Engineer: An exposed phenylalanine stands out on the helical site of our target, a gas vesicle protein from Streptomycetaceae.

The target sequence: MHDPASPTPNSSEPTSTVSYGVAFETVGRVIAWYSREILAERRSPAPDTARMEQLIAEHRECMQDQARLEEAGGEEMAQLNARYAARLEELGSPGA

The starting design, a 78-residue minibinder: MHKSKRRKRREEKRKLKLNELKNRYKQFLSENSDLSSEQKKKVKKMYEKALKKIKKNPDGFYYGFTRFYEFIILVLED

This is the structural model for those sequences.
């Protein structure tokens, strides 16, 4: 009940480029992680084919999600950004 | 909707994608400094092609950016 007439959290910020840009870059960082991981697997002396195929499939899904930002509303954009930010945190600690 | 507003949004999107592509290209070269001159040439050609596509149509950025990564991986297999 703190927002006046509308449930919108406040005046919609005209940040389509900035909001889009943040989400685009967040998803892009996860995409970059997959690209590096796939490359590392290909360069391995004994590549794990099943792991590489899984990485490629997940990589493709991330690229599809990034493309969805072109059509996403503010809510979907925020959801994608939050999901990929959390994913980035998971990936940022590669096991030795 | 007002034309100048739509044009500004598209131009901002173009700037964002060009900057992101440039940053990723620089980062890629820094992280893979052991590439041969031939490999660097191929990556640069792909980068330049993606630049042209984004400049022409920023709504097709993922075509030049995301698929570009897949092609870079293939180039490095050489």
């Amino acid at each position: 009940m703190h927002d006046p007439a509308s449930p919108t959290p406040n005046s919609s910020e005209p940040t389509s480029t900035v909001s889009y840009g943040v989400a685009f870059e967040t998803v892009g960082r996860v995409i970059a992680w997959y690209s590096r991981e796939i490359l590392a697997e290909r360069r391995s002396p004994a590549p794990d084919t099943a792991r590489m195929e899984q990485l490629i499939a997940e990589h493709r899904e991330c690229m599809q999600d990034q493309a969805r930002l072109e059509e996403a509303g503010g809510e979907e954009m925020a959801q994608l950004n939050a999901r990929y930010a959390a994913r980035l945190e998971e990936l940022g600690s590669p096991g030795a | 909707m007002h034309k100048s507003k739509r044009r500004k949004r598209r131009e901002e999107k173009r700037k964002l994608k060009l900057n992101e592509l440039k940053n990723r290209y620089k980062q890629f070269l820094s992280e893979n400094s052991d590439l041969s001159s031939e490999q660097k040439k191929k990556v640069k050609k792909m980068y330049e092609k993606a630049l042209k596509k984004i400049k022409k149509n920023p709504d097709g950025f993922y075509y030049g950016f995301t698929r570009f990564y897949e092609f870079i991986i293939l180039v490095l297999e050489d």

Analyst: All structures and binding effects here are predictions, not experimental findings. Each trial is compared with the template, the best design so far, which changes only when a trial improves on it.

Engineer: Binder E12, in helix 1, has no steady target contact. If we introduce E12M, should we expect improvement?

Analyst: No, expect no meaningful change. M12 meets target Y20 and binder F61 reaches target A67, but binder K13 stops packing against target E70, perhaps offsetting those gains.

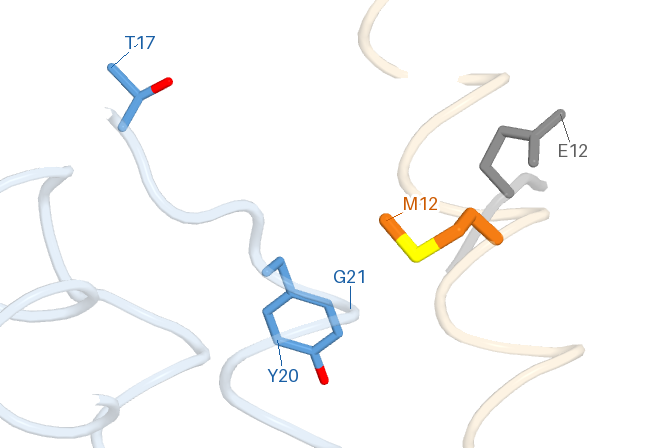
E12M beside target T17, Y20 and G21, with the old side chain gray, the new one orange and target residues blue. Only one of the repeated predictions is pictured each time, with dashes for its possible hydrogen bonds; some don't hold up in repeat predictions, and the text doesn't count them.

Engineer: Binder E31 grazes target R36, and loop residue N32 grazes target L39 and R43. Do E31W and N32Y make the association less stable?

Analyst: Yes, far less stable in the prediction, with no reliable bound arrangement. Two large aromatics may crowd this edge, though neither is tested alone.

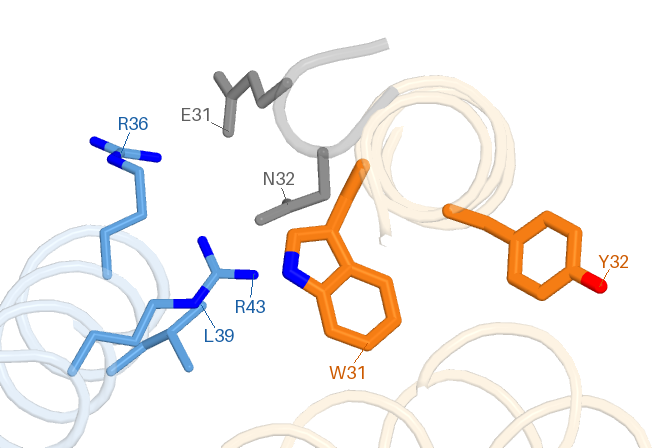
E31W and N32Y laid onto the earlier pose, with target R36, L39 and R43.

Engineer: In helix 3, binder Y62 rests against target A67. What does Y62Q do to affinity?

Analyst: It leaves predicted affinity about the same. Glutamine also reaches A67, so that contact apparently needs no ring.

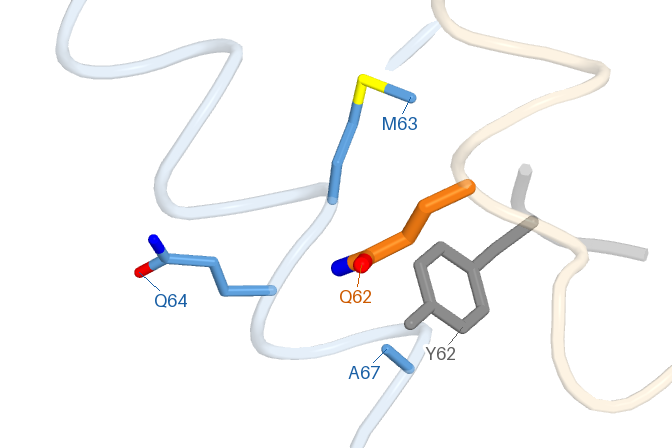
Y62Q with target M63, Q64 and A67.

Engineer: Besides that Y62 contact, binder Q27 brushes target R36, while binder F61 has no steady partner. With Q27D, F61T and Y62P, would binding suffer?

Analyst: No, it is predicted to hold steady. D27 makes no lasting contact, T61 hydrogen-bonds to target E70, and P62 still meets target A67. Small gains and losses may cancel.

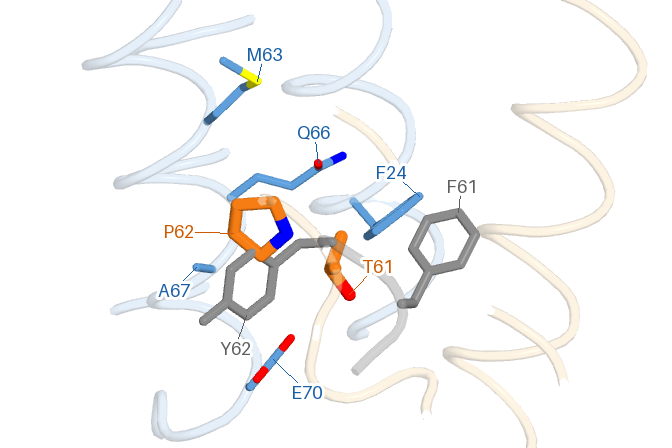
Y62P and F61T with target F24, M63, Q66, A67 and E70.

Engineer: Binder E20 lies against target F24, binder N32 skims target L39 and R43, and binder E77 packs and forms a salt bridge with target R42. Do E20Q, N32T and E77D make a weaker binder?

Analyst: Not weaker; predicted stronger, in fact, and all three enter the template. Q20 keeps F24, T32 settles against L39, and D77 keeps the salt bridge. Binder F61 replaces Y62 against target A67. A neutral amide may suit the phenylalanine better than a charge, and threonine's methyl may suit the leucine, but the credit can't be divided.

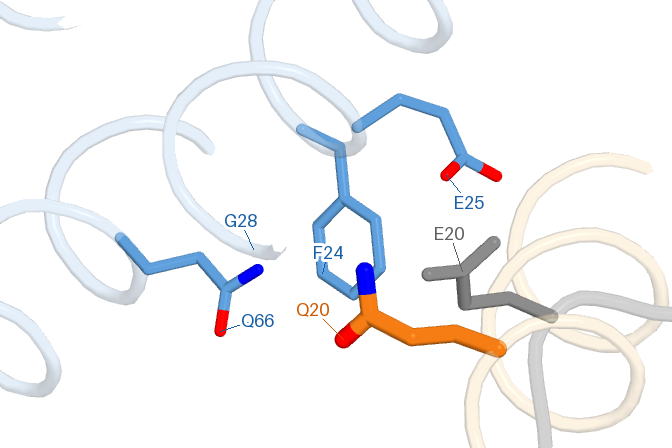
E20Q with target F24, E25, G28 and Q66.

Engineer: The binder's own E70, in helix 3, touches target H59. Does E70V make it bind better?

Analyst: No, predicted binding stays about the same. Valine keeps the H59 contact, suggesting this template doesn't need the charge.

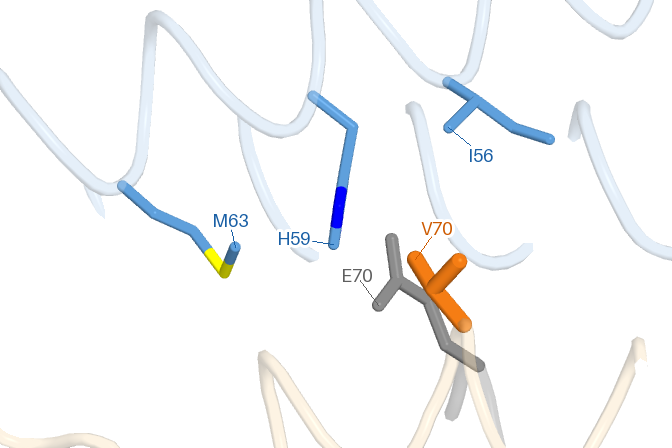
E70V with target I56, H59 and M63.

Engineer: Binder E31 now leans on target R36, and binder E70 on target H59. Should we expect E31R with E70S to improve things?

Analyst: No, expect a steep decline. No dependable complex emerges. Arginine may be repelled by target R36 and R43, although serine could also forfeit packing that valine preserves.

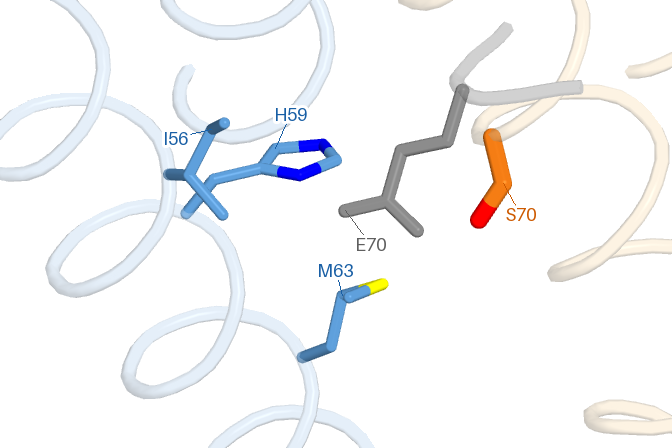
E70S laid onto the earlier pose, with target I56, H59 and M63.

Engineer: In helix 1, binder L16 covers target Y20 and G21, while binder R24 touches target G28 and hydrogen-bonds to its backbone. Do L16R and R24M destabilize the association?

Analyst: Yes, modelled stability falls sharply, and the binder's placement becomes uncertain. L16R puts a charge on a nonpolar patch, and methionine can't donate arginine's hydrogen bond. Either could matter.

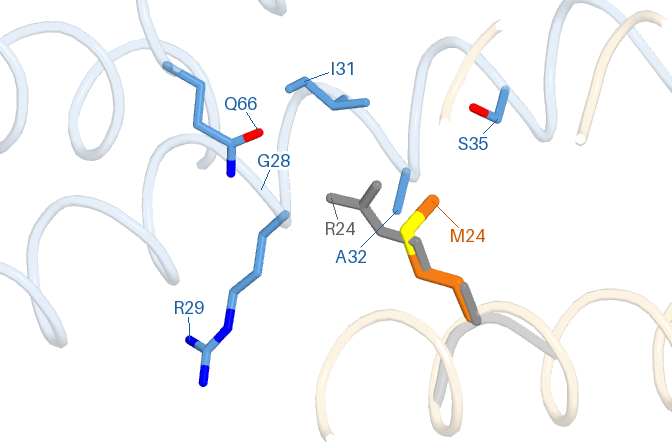
R24M laid onto the earlier pose, with target G28, R29, I31, A32, S35 and Q66.

Engineer: Binder F28 sits against target L39, and binder Y69 against target S35. What do F28W and Y69M do to affinity?

Analyst: They raise predicted affinity greatly, and both join the template. The binder shifts: W28 keeps L39, while M69 meets target H59 and M63. Binder R24 lets go of target G28, but binder L16, Q27 and F61 gain target E25, the A32 backbone and F24, respectively. Flexible methionine may allow a better seating, though the mutations aren't separated.

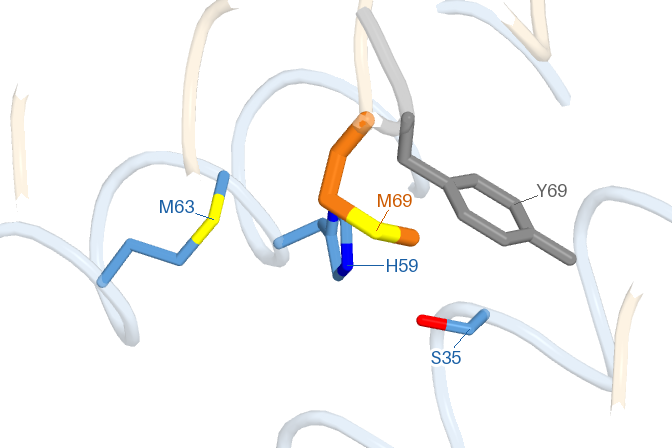
Y69M with target S35, H59 and M63, the old binder laid onto the new pose.

Engineer: Binder T32 now grazes target L39 and R43, and binder F61 touches target F24. Binder I73 contacts target I38 and I56, with a backbone hydrogen bond to R42. With T32V, F61R and I73E, would binding suffer?

Analyst: Yes, predicted binding suffers badly. V32 stays marginal, R61 moves to target E70, and E73 only skims R42 and I56. Binder Y62 also loses target Q66 and A67. Charging two hydrophobic contact positions is the likely cost.

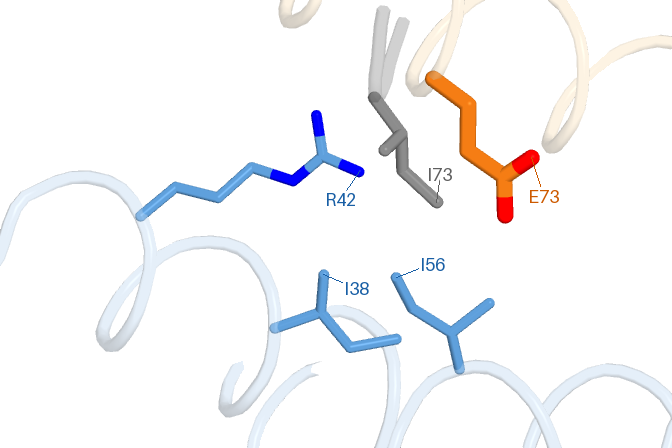
I73E with target I38, R42 and I56.

Engineer: In helix 3, binder F65 spans target I31 and M63, and binder L76 lies along target R42. Do F65V and L76T make a weaker binder?

Analyst: Yes, a weaker one is predicted. V65 has no steady contact, T76 meets target L39 instead, and binder Y62 loses hydrogen bonds to target Q66 and E70. Valine is probably too short to replace the ring, though L76T may contribute.

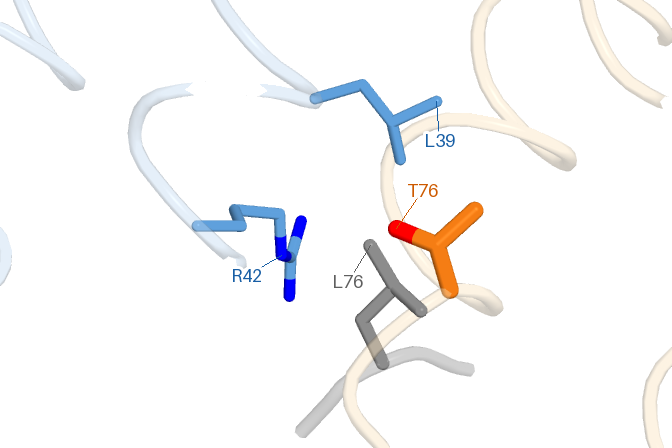
L76T with target L39 and R42.

Engineer: Binder K17 lies across target F24 and forms a salt bridge with target E70. Does K17R make it bind better?

Analyst: No, predicted binding is far worse, with no trustworthy placement. The charge is unchanged, so shape may be the issue: arginine's broad tip may not fit where lysine does.

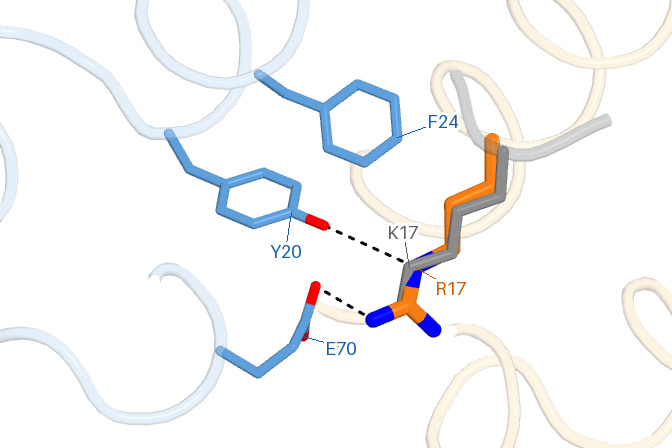
K17R with target Y20, F24 and E70.

Engineer: Back to binder I73, with its contacts to target I38, I56 and R42. If we introduce I73L, should we expect improvement?

Analyst: Yes, improvement is expected, and L73 enters the template. It touches target S35 and I38 and keeps the backbone hydrogen bond to R42, although binder W28 loses target L39. Leucine's branching may fit better, and it generally favors helices more than isoleucine does.

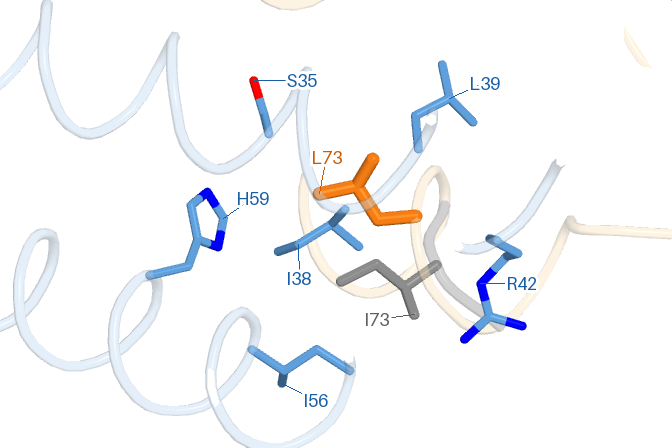
I73L with target S35, I38, L39, R42, I56 and H59.

Engineer: Take that L73, along with binder K17 on target F24 and E70. Do K17P and L73M make the association less stable?

Analyst: Yes, much less stable by prediction, and no convincing complex forms. Proline removes the salt bridge and probably disrupts helix 1, so methionine's own effect is unknown.

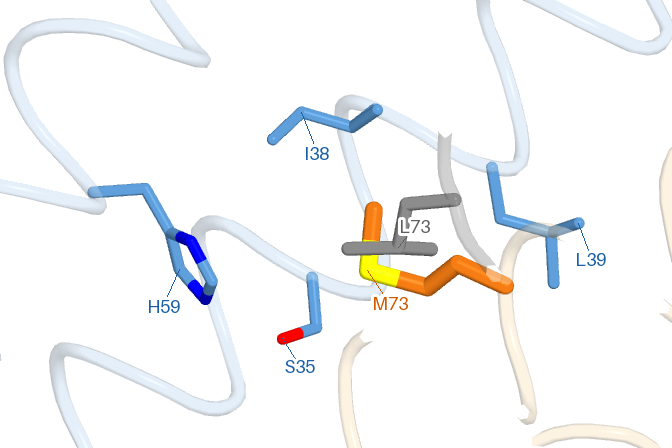
L73M with target S35, I38, L39 and H59.

Engineer: Binder L16 now nestles among target Y20, F24 and E25. What does L16W do to affinity?

Analyst: It greatly reduces predicted affinity. Tryptophan keeps those partners and adds target G21, and binder K13 gains a salt bridge to target E70. However, binder T32 loses target L39 and binder F65 loses target I31. The bulky ring may lever other parts of the interface apart.

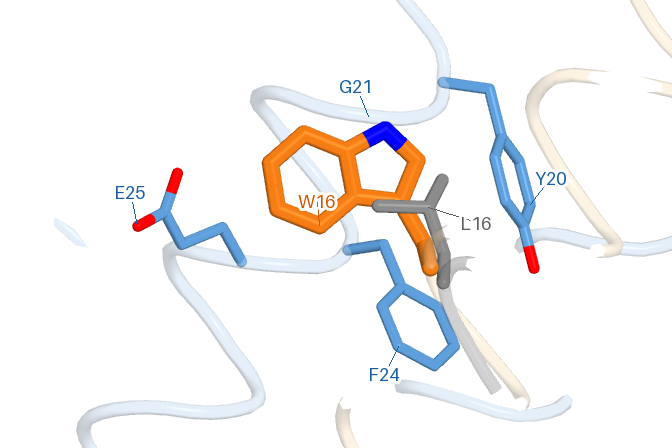
L16W with target Y20, G21, F24 and E25.

Engineer: Binder R24 touches target A32, binder E31 touches target L39, and binder E70 pairs with target R60. With R24F, E31K and E70Q, would binding suffer?

Analyst: Yes, it is expected to suffer. The new phenylalanine reaches target S35, but K31 only brushes target L39 and R43, and Q70 loses the salt bridge. Binder F65 also leaves target I31. Removing acids near target arginines plausibly hurts, though no mutation is isolated.

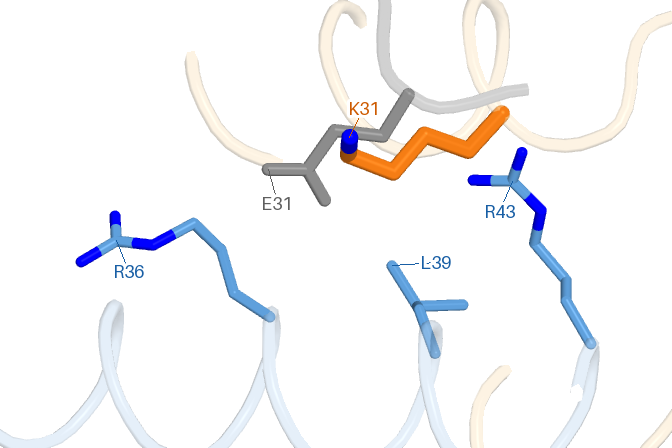
E31K with target R36, L39 and R43.

Engineer: Binder K13 rests on target Y20. Does K13G improve binding?

Analyst: No, computed binding stays about level. Glycine hardly reaches Y20, but binder R9 takes over there and hydrogen-bonds to the backbone of target L69 and E70, perhaps making up for packing lost elsewhere.

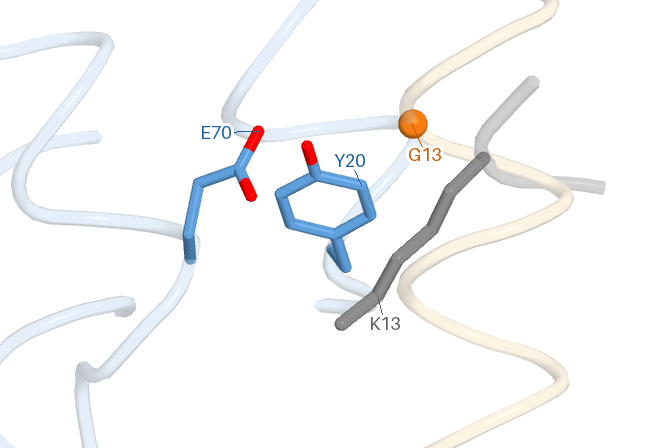
K13G with target Y20 and E70.

Engineer: Binder G64, in helix 3, has no steady target contact. Does G64I make it bind better?

Analyst: Yes, predicted binding goes up, and I64 joins the template. It has no steady target contact either. Binder W28 replaces T32 against target L39, and binder L73 loses its hydrogen bond to target R42. These contacts don't explain the gain; replacing glycine may steady the helix.

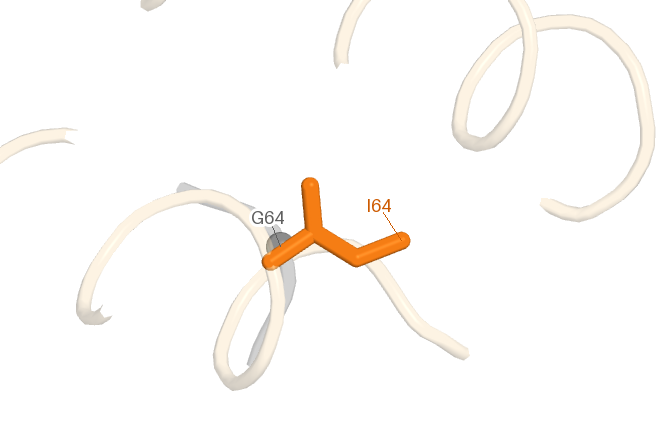
G64I, with no target residue close enough to be drawn.

Engineer: Which design is best overall?

Analyst: The one carrying E20Q, F28W, N32T, G64I, Y69M, I73L and E77D. It is predicted to bind far better than the start, with a confidently modelled interface.

Its sequence: MHKSKRRKRREEKRKLKLNQLKNRYKQWLSETSDLSSEQKKKVKKMYEKALKKIKKNPDGFYYIFTRFMEFILLVLDD

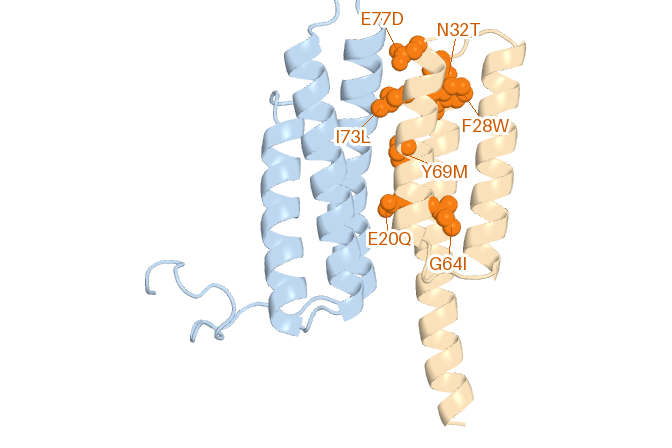
The final complex, target pale blue and binder pale orange, with side chains that differ from the start as orange spheres.

Engineer: So what does this target want from a binder?

Analyst: Around target Y20 and F24, the predictions favor a moderately sized hydrophobe at binder position 16 and lysine at 17, accompanied by neutral Q20 and aromatic F61. Along helix 3, they favor nonpolar side chains: binder F65 against target I31 and M63, binder M69 against target H59, and binder L73 against target I38 and I56. Binder W28 covers target L39, while acids at binder 31, 34, 70 and 77 face the target's arginines. Away from the contacts, isoleucine is preferred to glycine at binder 64.

Binder positions 12, 13 and 62 tolerate the changes tried. The predictions disfavor tryptophan at binder 16 and arginine at 17. On the less certain evidence of combined mutations, they also argue against charging hydrophobic contacts, shrinking binder F65, putting proline in helix 1, or placing positive or bulky residues at binder 31.